Antibody Recognition of a DUF2789 Domain-Containing Protein from Ketobacter

The target was a DUF2789 domain-containing protein from Ketobacter, possibly one domain of it, and the binder was an antibody Fv. All structures and binding outcomes described here are computational estimates, and none has been measured.

Target sequence: MDSVYYSMCNLFKQLGLPNEPENIDEFIAQHRDLSNGTSIEQAPFWNDSQSQFLKSAIDEDSEWCEAVDQLDARLRY

Starting design: VH: EVQLVESGGGLVQPGGSLRLSCAASGFTFSDDRMSWVRQAPGKGLEWVANIRQDGSKKYYLDSLKGRFTISRDNAKNSLYLQMNSLRAEDTAVYYCAREEKGAGFQFDPWGQGTLVTVSS VL: DIQMTQSPSSLSASVGDRVTITCRASQGIFKVLAWYQQKPGKAPKLLLYAADDLESGVPSRFSGSGSGTDFTLTISSLQPEDFATYYCQQIFKRPFTFGQGTKVEIK

Predicted structure:
Amino acid sequence: MDSVYYSMCNLFKQLGLPNEPENIDEFIAQHRDLSNGTSIEQAPFWNDSQSQFLKSAIDEDSEWCEAVDQLDARLRY
Amino acid sequence: EVQLVESGGGLVQPGGSLRLSCAASGFTFSDDRMSWVRQAPGKGLEWVANIRQDGSKKYYLDSLKGRFTISRDNAKNSLYLQMNSLRAEDTAVYYCAREEKGAGFQFDPWGQGTLVTVSS
Amino acid sequence: DIQMTQSPSSLSASVGDRVTITCRASQGIFKVLAWYQQKPGKAPKLLLYAADDLESGVPSRFSGSGSGTDFTLTISSLQPEDFATYYCQQIFKRPFTFGQGTKVEIK
Repeated sequence: MDSVYYSMCNLFKQLGLPNEPENIDEFIAQHRDLSNGTSIEQAPFWNDSQSQFLKSAIDEDSEWCEAVDQLDARLRY
Repeated sequence: EVQLVESGGGLVQPGGSLRLSCAASGFTFSDDRMSWVRQAPGKGLEWVANIRQDGSKKYYLDSLKGRFTISRDNAKNSLYLQMNSLRAEDTAVYYCAREEKGAGFQFDPWGQGTLVTVSS
Repeated sequence: DIQMTQSPSSLSASVGDRVTITCRASQGIFKVLAWYQQKPGKAPKLLLYAADDLESGVPSRFSGSGSGTDFTLTISSLQPEDFATYYCQQIFKRPFTFGQGTKVEIK
């Protein structure tokens, strides 16, 4: 889990969020049960900048794709 | 020890072809995306191409599409750049670089570079 | 394409000086920016990633700051081994473009 979790810490840094492992776990716990009908970049808890970063990472086949996929999975169970 | 070693550079005439190789060791090569970056003598750095871990997607600087092909052989821990229809402006040191997973995806490490000279 | 503009293109400084190099992106790149040091005849060496994270083994006199479009590399007290060319790179959107470089020379 080290490599993927480390990439997720860097993703949270880019999102302007607290990015230590415990901060990420708290964020996920706070926002768990994201609706299956909502794509991750459109979740209501992002600001516009965060949503744009996530959309761009997906659209550009960015290095963050694996971290975004992991976050998406954890937000939905 | 993580290492990247380029080879295959040399002198070639305009219109010629050259195949560069990059040998990787000290890490699981198939886990990482790889890039080629070039530097013309006395000039700055220019990203050339990159390739997904499994080789399924390849991306190029637009001006090089159709002339250059990036490829990898994960069984041999090797990255390649096939360069066709070479022009004087392609004269540069060519570096391979690992796009390090998990640390912000920066380029680390770089190989020592191999010089390609395109001249009549 | 995202243009990366470094300033200055070159500078002369003495050992012990504080050196500041700036890098400006033509559009927002968040903190998806790396800084490299290159000495003549050598490959670039990673200094900082994610705009302000120091690479392992890089001296603490190097620091970075910035987000969005404006970024800064600072060397707090220049050492003899720091005379080199410095490059910024965005890794946000292909092509992964570099700044034109800043040559730091001994005064």

Residues are numbered sequentially along each chain. In the starting model, the heavy chain faced an acidic stretch of the target: Arg33, Arg52 and Tyr59 converged on target Asp61 in a loop, Phe105 lay against target Glu63 and Trp64, and Lys101 paired with target Glu66. The light chain mostly covered helices, with Phe30 and Phe92 on target Phe53, Val32 on target Gln14 and Trp64, and Asp52 and Asp53 paired with target Lys13. Like charges met where heavy-chain Glu99 approached target Glu63 and light-chain Lys31 approached target Lys13. Each trial was compared with the best design so far, called the working design.

Trial 1. Heavy-chain Arg33→Asp (CDR-H1), heavy-chain Lys101→Arg (CDR-H3) and light-chain Asp52→Tyr (CDR-L2) altered residues that formed salt bridges with target Asp61, Glu66 and Lys13, respectively. The combination was predicted to be strongly deleterious and was dropped. The variant could not be placed reliably on the target. A carboxylate facing Asp61 and Glu63 may have been repelled, although no edit was isolated.

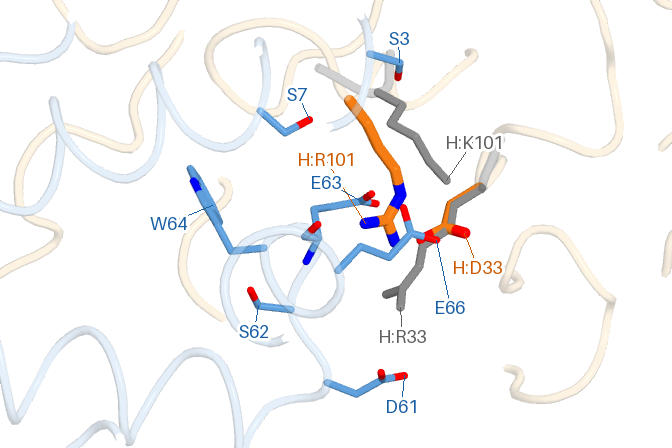
Heavy-chain Arg33→Asp and Lys101→Arg, laid onto the earlier pose near target Asp61, Glu63 and Glu66, with old side chains gray, new ones orange and target residues blue. These views use one predicted model apiece and draw its polar contacts as dashes; some don't hold up in repeat predictions, and the text doesn't count them.

Trial 2. The heavy chain received Arg33→Thr, Arg52→Gly (CDR-H2) and Phe105→Ile (CDR-H3). Both arginines had paired with target Asp61, and the phenylalanine had rested on target Glu63 and Trp64. The predicted effect was strongly deleterious, and the starting design was retained. Again no dependable binding arrangement emerged, plausibly because two complementary charges and an aromatic surface disappeared together.

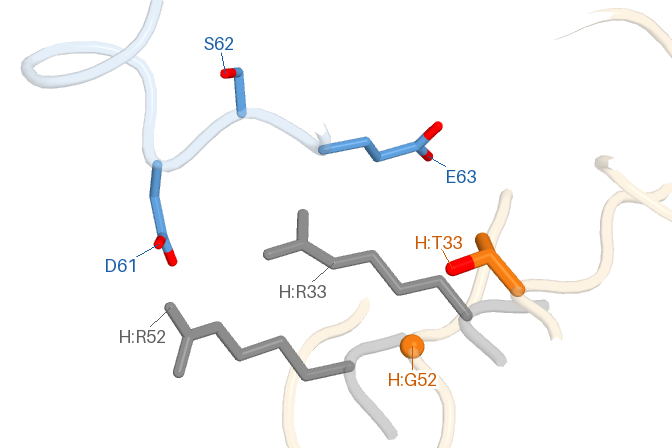
Heavy-chain Arg33→Thr and Arg52→Gly beside target Asp61, Ser62 and Glu63.

Trial 3. Heavy-chain Gly102→Tyr added a ring in CDR-H3, where the glycine backbone hydrogen-bonded to target Asn10. This was predicted to be neutral and was not kept. Tyrosine preserved that bond and contacted target Ser3 and Tyr6, but heavy-chain Lys101 lost its salt bridge to target Glu66. Gain and loss may have cancelled.

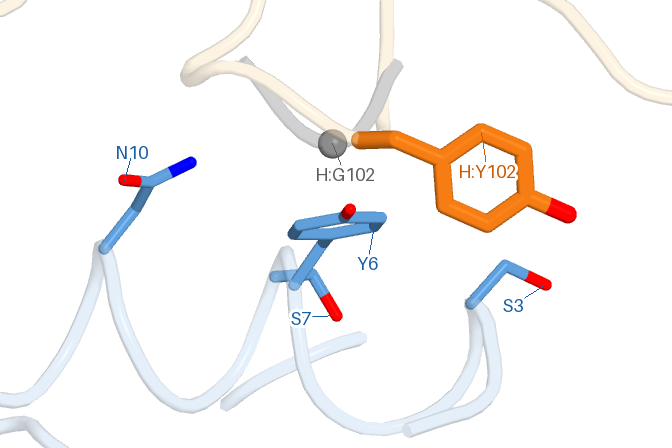
Heavy-chain Gly102→Tyr near target Ser3, Tyr6, Ser7 and Asn10.

Trial 4. Heavy-chain Arg33→Asn replaced a residue that engaged both the side chain and backbone of target Asp61 and lay against Glu63. Predicted to be deleterious, the edit was set aside. Asparagine only hydrogen-bonded to target Glu63, while heavy-chain Lys57 took up a salt bridge with Asp61. A short, neutral amide apparently could not replace the reach and charge of arginine.

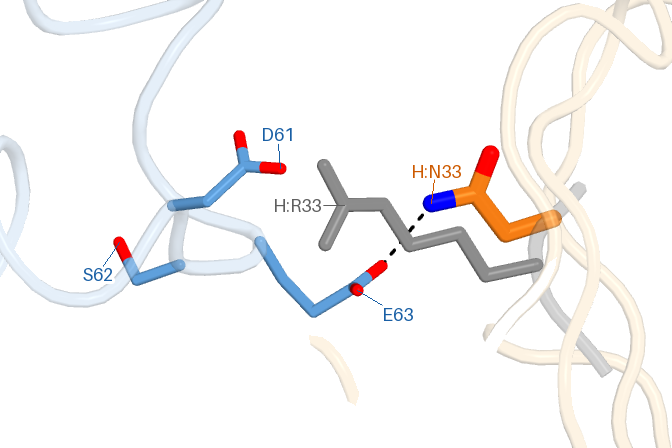
Heavy-chain Arg33→Asn beside target Asp61, Ser62 and Glu63.

Trial 5. Heavy-chain Gly104→Thr enlarged a CDR-H3 residue that only grazed target Asn10 and Trp64. The prediction was neutral, leaving the working design unchanged. Threonine reached target Tyr6, but the bridge between heavy-chain Lys101 and target Glu66 was lost, suggesting another even exchange.

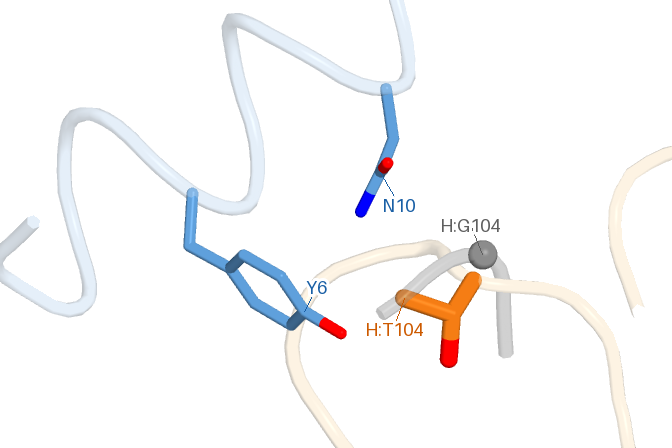
Heavy-chain Gly104→Thr near target Tyr6 and Asn10.

Trial 6. Heavy-chain Gly102→Ile was combined with light-chain Phe30→His (CDR-L1) and Asp52→Tyr. The original residues had, in turn, bonded to target Asn10, covered Ser49 and Phe53, and paired with Lys13. The set was predicted to be deleterious and was discarded. Isoleucine added contact with target Tyr6, and histidine kept the old packing while hydrogen-bonding to target Gln52. Tyrosine, however, found no stable partner. Target Lys13 lost a salt bridge and its contact with light-chain Ala50, and heavy-chain Lys101 parted from target Glu66. These losses may have outweighed the gains.

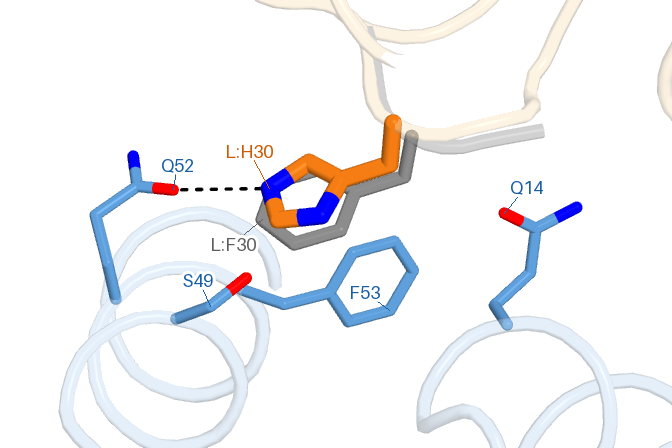
Light-chain Phe30→His near target Ser49, Gln52 and Phe53.

Trial 7. Light-chain Phe30→Tyr added a hydroxyl to the ring lying on target Ser49 and Phe53. The edit was predicted to be beneficial and entered the working design. Tyrosine stayed against Phe53 and hydrogen-bonded to the backbone of Ser49, probably gaining a polar anchor without sacrificing aromatic contact.

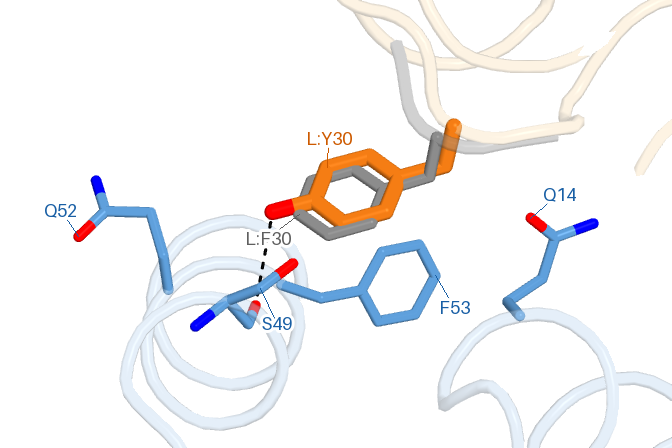
Light-chain Phe30→Tyr near target Ser49, Gln52 and Phe53.

Trial 8. Heavy-chain Arg52→His and Phe105→Ser were made with light-chain Ile91→Asp (CDR-L3). The arginine had paired with target Asp61, the phenylalanine had covered Glu63 and Trp64, and the isoleucine had brushed Glu63. Together the edits were predicted to be strongly deleterious, and none was kept. No replacement held a lasting target contact, and heavy-chain Arg33 also lost its hold on target Asp61. New contacts from heavy-chain Lys57 and Ala103 apparently could not offset removing a positive charge and a ring while adding an acid near an acidic loop.

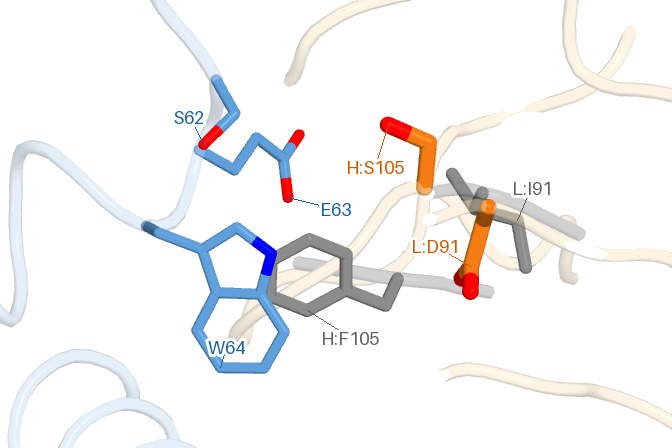
Heavy-chain Phe105→Ser and light-chain Ile91→Asp near target Ser62, Glu63 and Trp64.

Trial 9. Heavy-chain Glu99→Arg reversed a CDR-H3 charge that lay close to the like charge of target Glu63. The reversal was predicted to be strongly deleterious and was not adopted. No trustworthy model of the complex resulted, so there were no contacts to explain why an apparently complementary charge fared poorly.

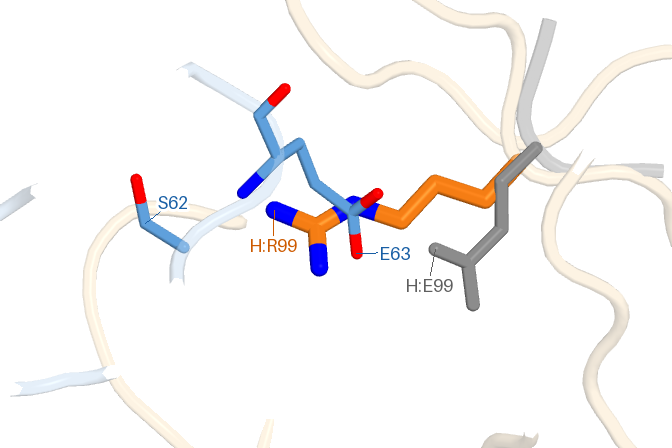
Heavy-chain Glu99→Arg, laid onto the earlier pose beside target Ser62 and Glu63.

Trial 10. Heavy-chain Gly102→Gln modified a residue that now only skimmed target Ser3, Tyr6, Ser7 and Asn10. With a neutral predicted effect, it was not carried forward. Glutamine settled against Ser3 and Tyr6, while light-chain Arg94 and Phe96 gained contacts with target Glu63. As with tyrosine, simply covering this surface seemed to add little.

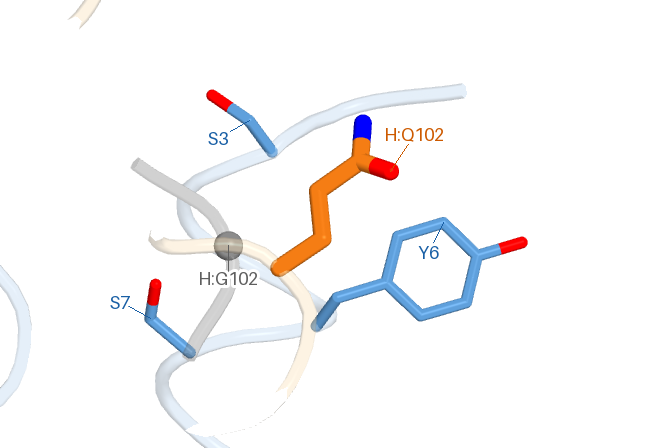
Heavy-chain Gly102→Gln near target Ser3, Tyr6 and Ser7.

Trial 11. Light-chain Val32→Thr exchanged a methyl for a hydroxyl in CDR-L1, at a residue resting on target Gln14. It was predicted to be beneficial and joined Tyr30 in the working design. Threonine contacted target Gln14 and Trp64, and its backbone hydrogen-bonded to Gln14. A similarly shaped but more polar side chain may have suited this partly polar site. Light-chain Arg94 also formed a salt bridge with target Glu63, and Phe96 packed against it, but both contacts had appeared in the neutral trial 10.

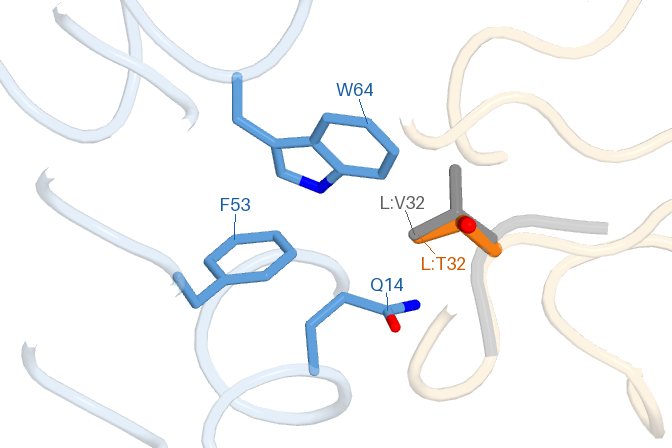
Light-chain Val32→Thr near target Gln14, Phe53 and Trp64.

Trial 12. Heavy-chain Glu99→Arg was tried on the updated design, where the glutamate still lay against target Glu63. The outcome was predicted to be deleterious, and glutamate stayed. Arginine formed a salt bridge with Glu63, but light-chain Arg94 and Phe96 lost their contacts with that residue. The new pair may have displaced existing interactions instead of adding to them.

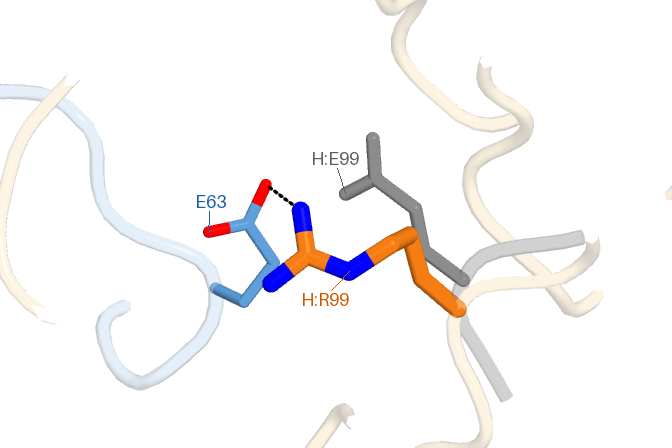
Heavy-chain Glu99→Arg beside target Glu63.

Trial 13. Heavy-chain Glu99→Arg was combined with heavy-chain Gly102→Arg and light-chain Lys31→Ala (CDR-L1). The glutamate adjoined target Glu63, the glycine grazed Ser3 and Tyr6, and the lysine lay against Lys13 with its backbone bonded to Gln14. This combination was predicted to be beneficial, and all three edits entered the working design. Arg99 paired with target Glu63, Arg102 rested on Tyr6, and Ala31 kept the bond to Gln14. Light-chain Arg94 gained a salt bridge to target Glu60, while heavy-chain Arg33 lost one to Glu63. Relief of repulsion near target Lys13 and added positive charge facing an acidic protein may both have helped. Since Glu99→Arg alone had been unfavorable, the gain appeared to need one or both companions.

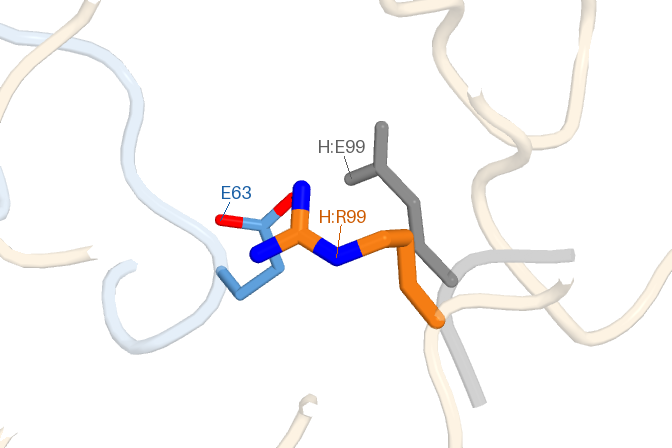
Heavy-chain Glu99→Arg next to target Glu63.

Trial 14. Heavy-chain Arg102→Val shortened the side chain lying on target Tyr6 and removed its charge. The change was predicted to be deleterious, so arginine remained. Valine still touched Tyr6, and the contacts alone did not explain the difference. Arginine's charge or reach may have mattered, consistent with uncharged tyrosine and glutamine bringing no gain earlier.

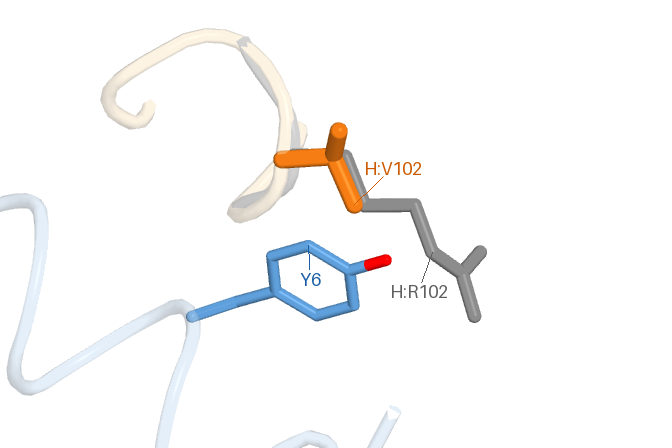
Heavy-chain Arg102→Val beside target Tyr6.

Trial 15. Heavy-chain Phe105→Leu replaced a ring that by now spanned target Ser7, Asn10, Glu63 and Trp64. A strongly deleterious effect was predicted, and phenylalanine was retained. Leucine reached only Glu63 and Trp64, and heavy-chain Lys101 lost its contacts with target Tyr6 and Asn10. Despite some new contacts elsewhere, hydrophobicity alone seemed insufficient. The broad ring probably helped seat CDR-H3 between the target's N-terminal helix and its acidic stretch.

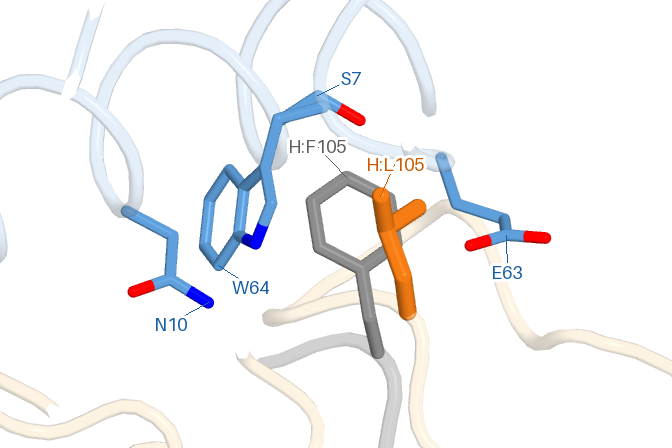
Heavy-chain Phe105→Leu among target Ser7, Asn10, Glu63 and Trp64.

Trial 16. Light-chain Arg94→Asn changed a CDR-L3 residue that held target Glu60 through a salt bridge and a hydrogen bond to its backbone. The edit was predicted to be deleterious and was dropped. Asparagine scarcely reached Glu60, although light-chain Lys93 came to rest against it. Heavy-chain Arg33 and Asn50 also lost hydrogen bonds to target Ser62 and Glu63, respectively, suggesting that the long cation supported a wider network.

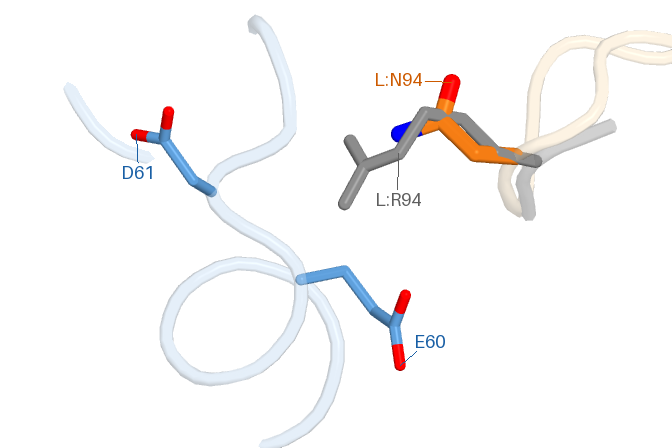
Light-chain Arg94→Asn near target Glu60 and Asp61.

Trial 17. Heavy-chain Arg33→Lys conserved the charge of a residue that paired with target Asp61 and Glu66, bonded to the backbones of Asp61 and Ser62, and lay against Glu63. The substitution was predicted to be deleterious, and arginine was kept. Lysine made only a salt bridge with Glu63. Heavy-chain Lys57 picked up target Asp61, but light-chain Arg94 lost its bridge to target Glu60. As asparagine had also fared poorly, the site probably favored the guanidinium group, which can donate hydrogen bonds to several partners at once.

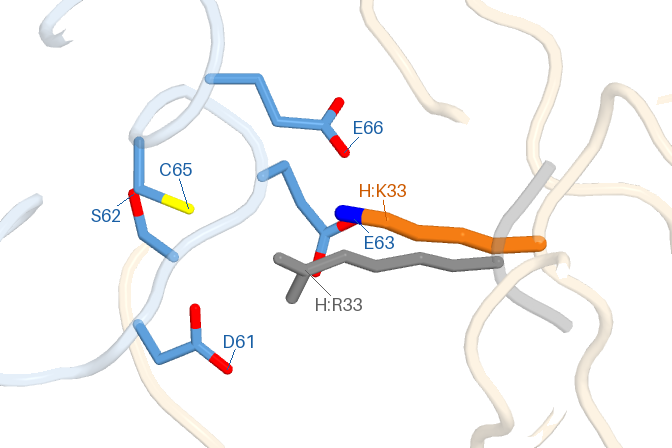
Heavy-chain Arg33→Lys near target Asp61, Ser62, Glu63 and Glu66.

The best design overall came from trial 13 and carried heavy-chain Glu99→Arg and Gly102→Arg with light-chain Phe30→Tyr, Lys31→Ala and Val32→Thr. Its predicted binding was far better than that of the starting design, and its interface was modelled with confidence.

Final design: VH: EVQLVESGGGLVQPGGSLRLSCAASGFTFSDDRMSWVRQAPGKGLEWVANIRQDGSKKYYLDSLKGRFTISRDNAKNSLYLQMNSLRAEDTAVYYCARREKRAGFQFDPWGQGTLVTVSS VL: DIQMTQSPSSLSASVGDRVTITCRASQGIYATLAWYQQKPGKAPKLLLYAADDLESGVPSRFSGSGSGTDFTLTISSLQPEDFATYYCQQIFKRPFTFGQGTKVEIK

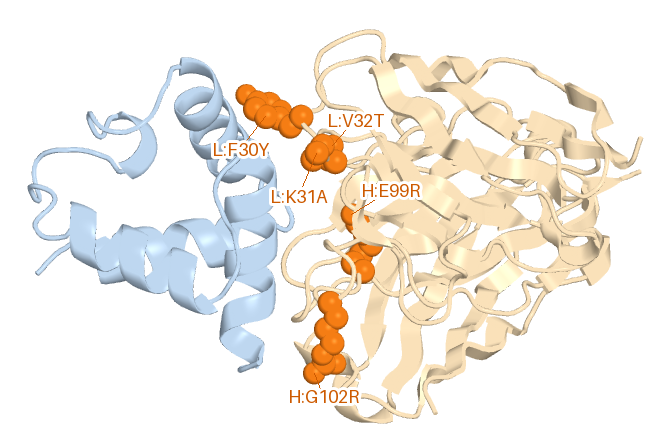
The whole final complex, with the target pale blue, the binder pale orange and side chains that differ from the start shown as orange spheres.

Against the target's acidic stretch from Glu60 to Glu66, the predictions favored arginine at heavy-chain 33 and light-chain 94, with heavy-chain Arg52 and Tyr59 also holding target Asp61. They favored phenylalanine at heavy-chain 105, spanning target Asn10 and Trp64, and arginine over valine at heavy-chain 102, against target Tyr6. Arginine at heavy-chain 99 was favored only in company with heavy-chain Arg102 and light-chain Ala31.

On the helical surface, the predictions favored light-chain Tyr30 against target Ser49 and Phe53, where light-chain Phe92 added a second ring, and the small, polar light-chain Thr32 against target Gln14. Target Lys13 was best served in these models by acidic partners at light-chain 52 and 53 and an uncharged residue at light-chain 31, though none of these was tested alone. The changes to avoid were replacing the arginines at the acidic stretch, even with lysine at heavy-chain 33, shrinking the ring at heavy-chain 105, and probably introducing acids beside target Asp61 and Glu63.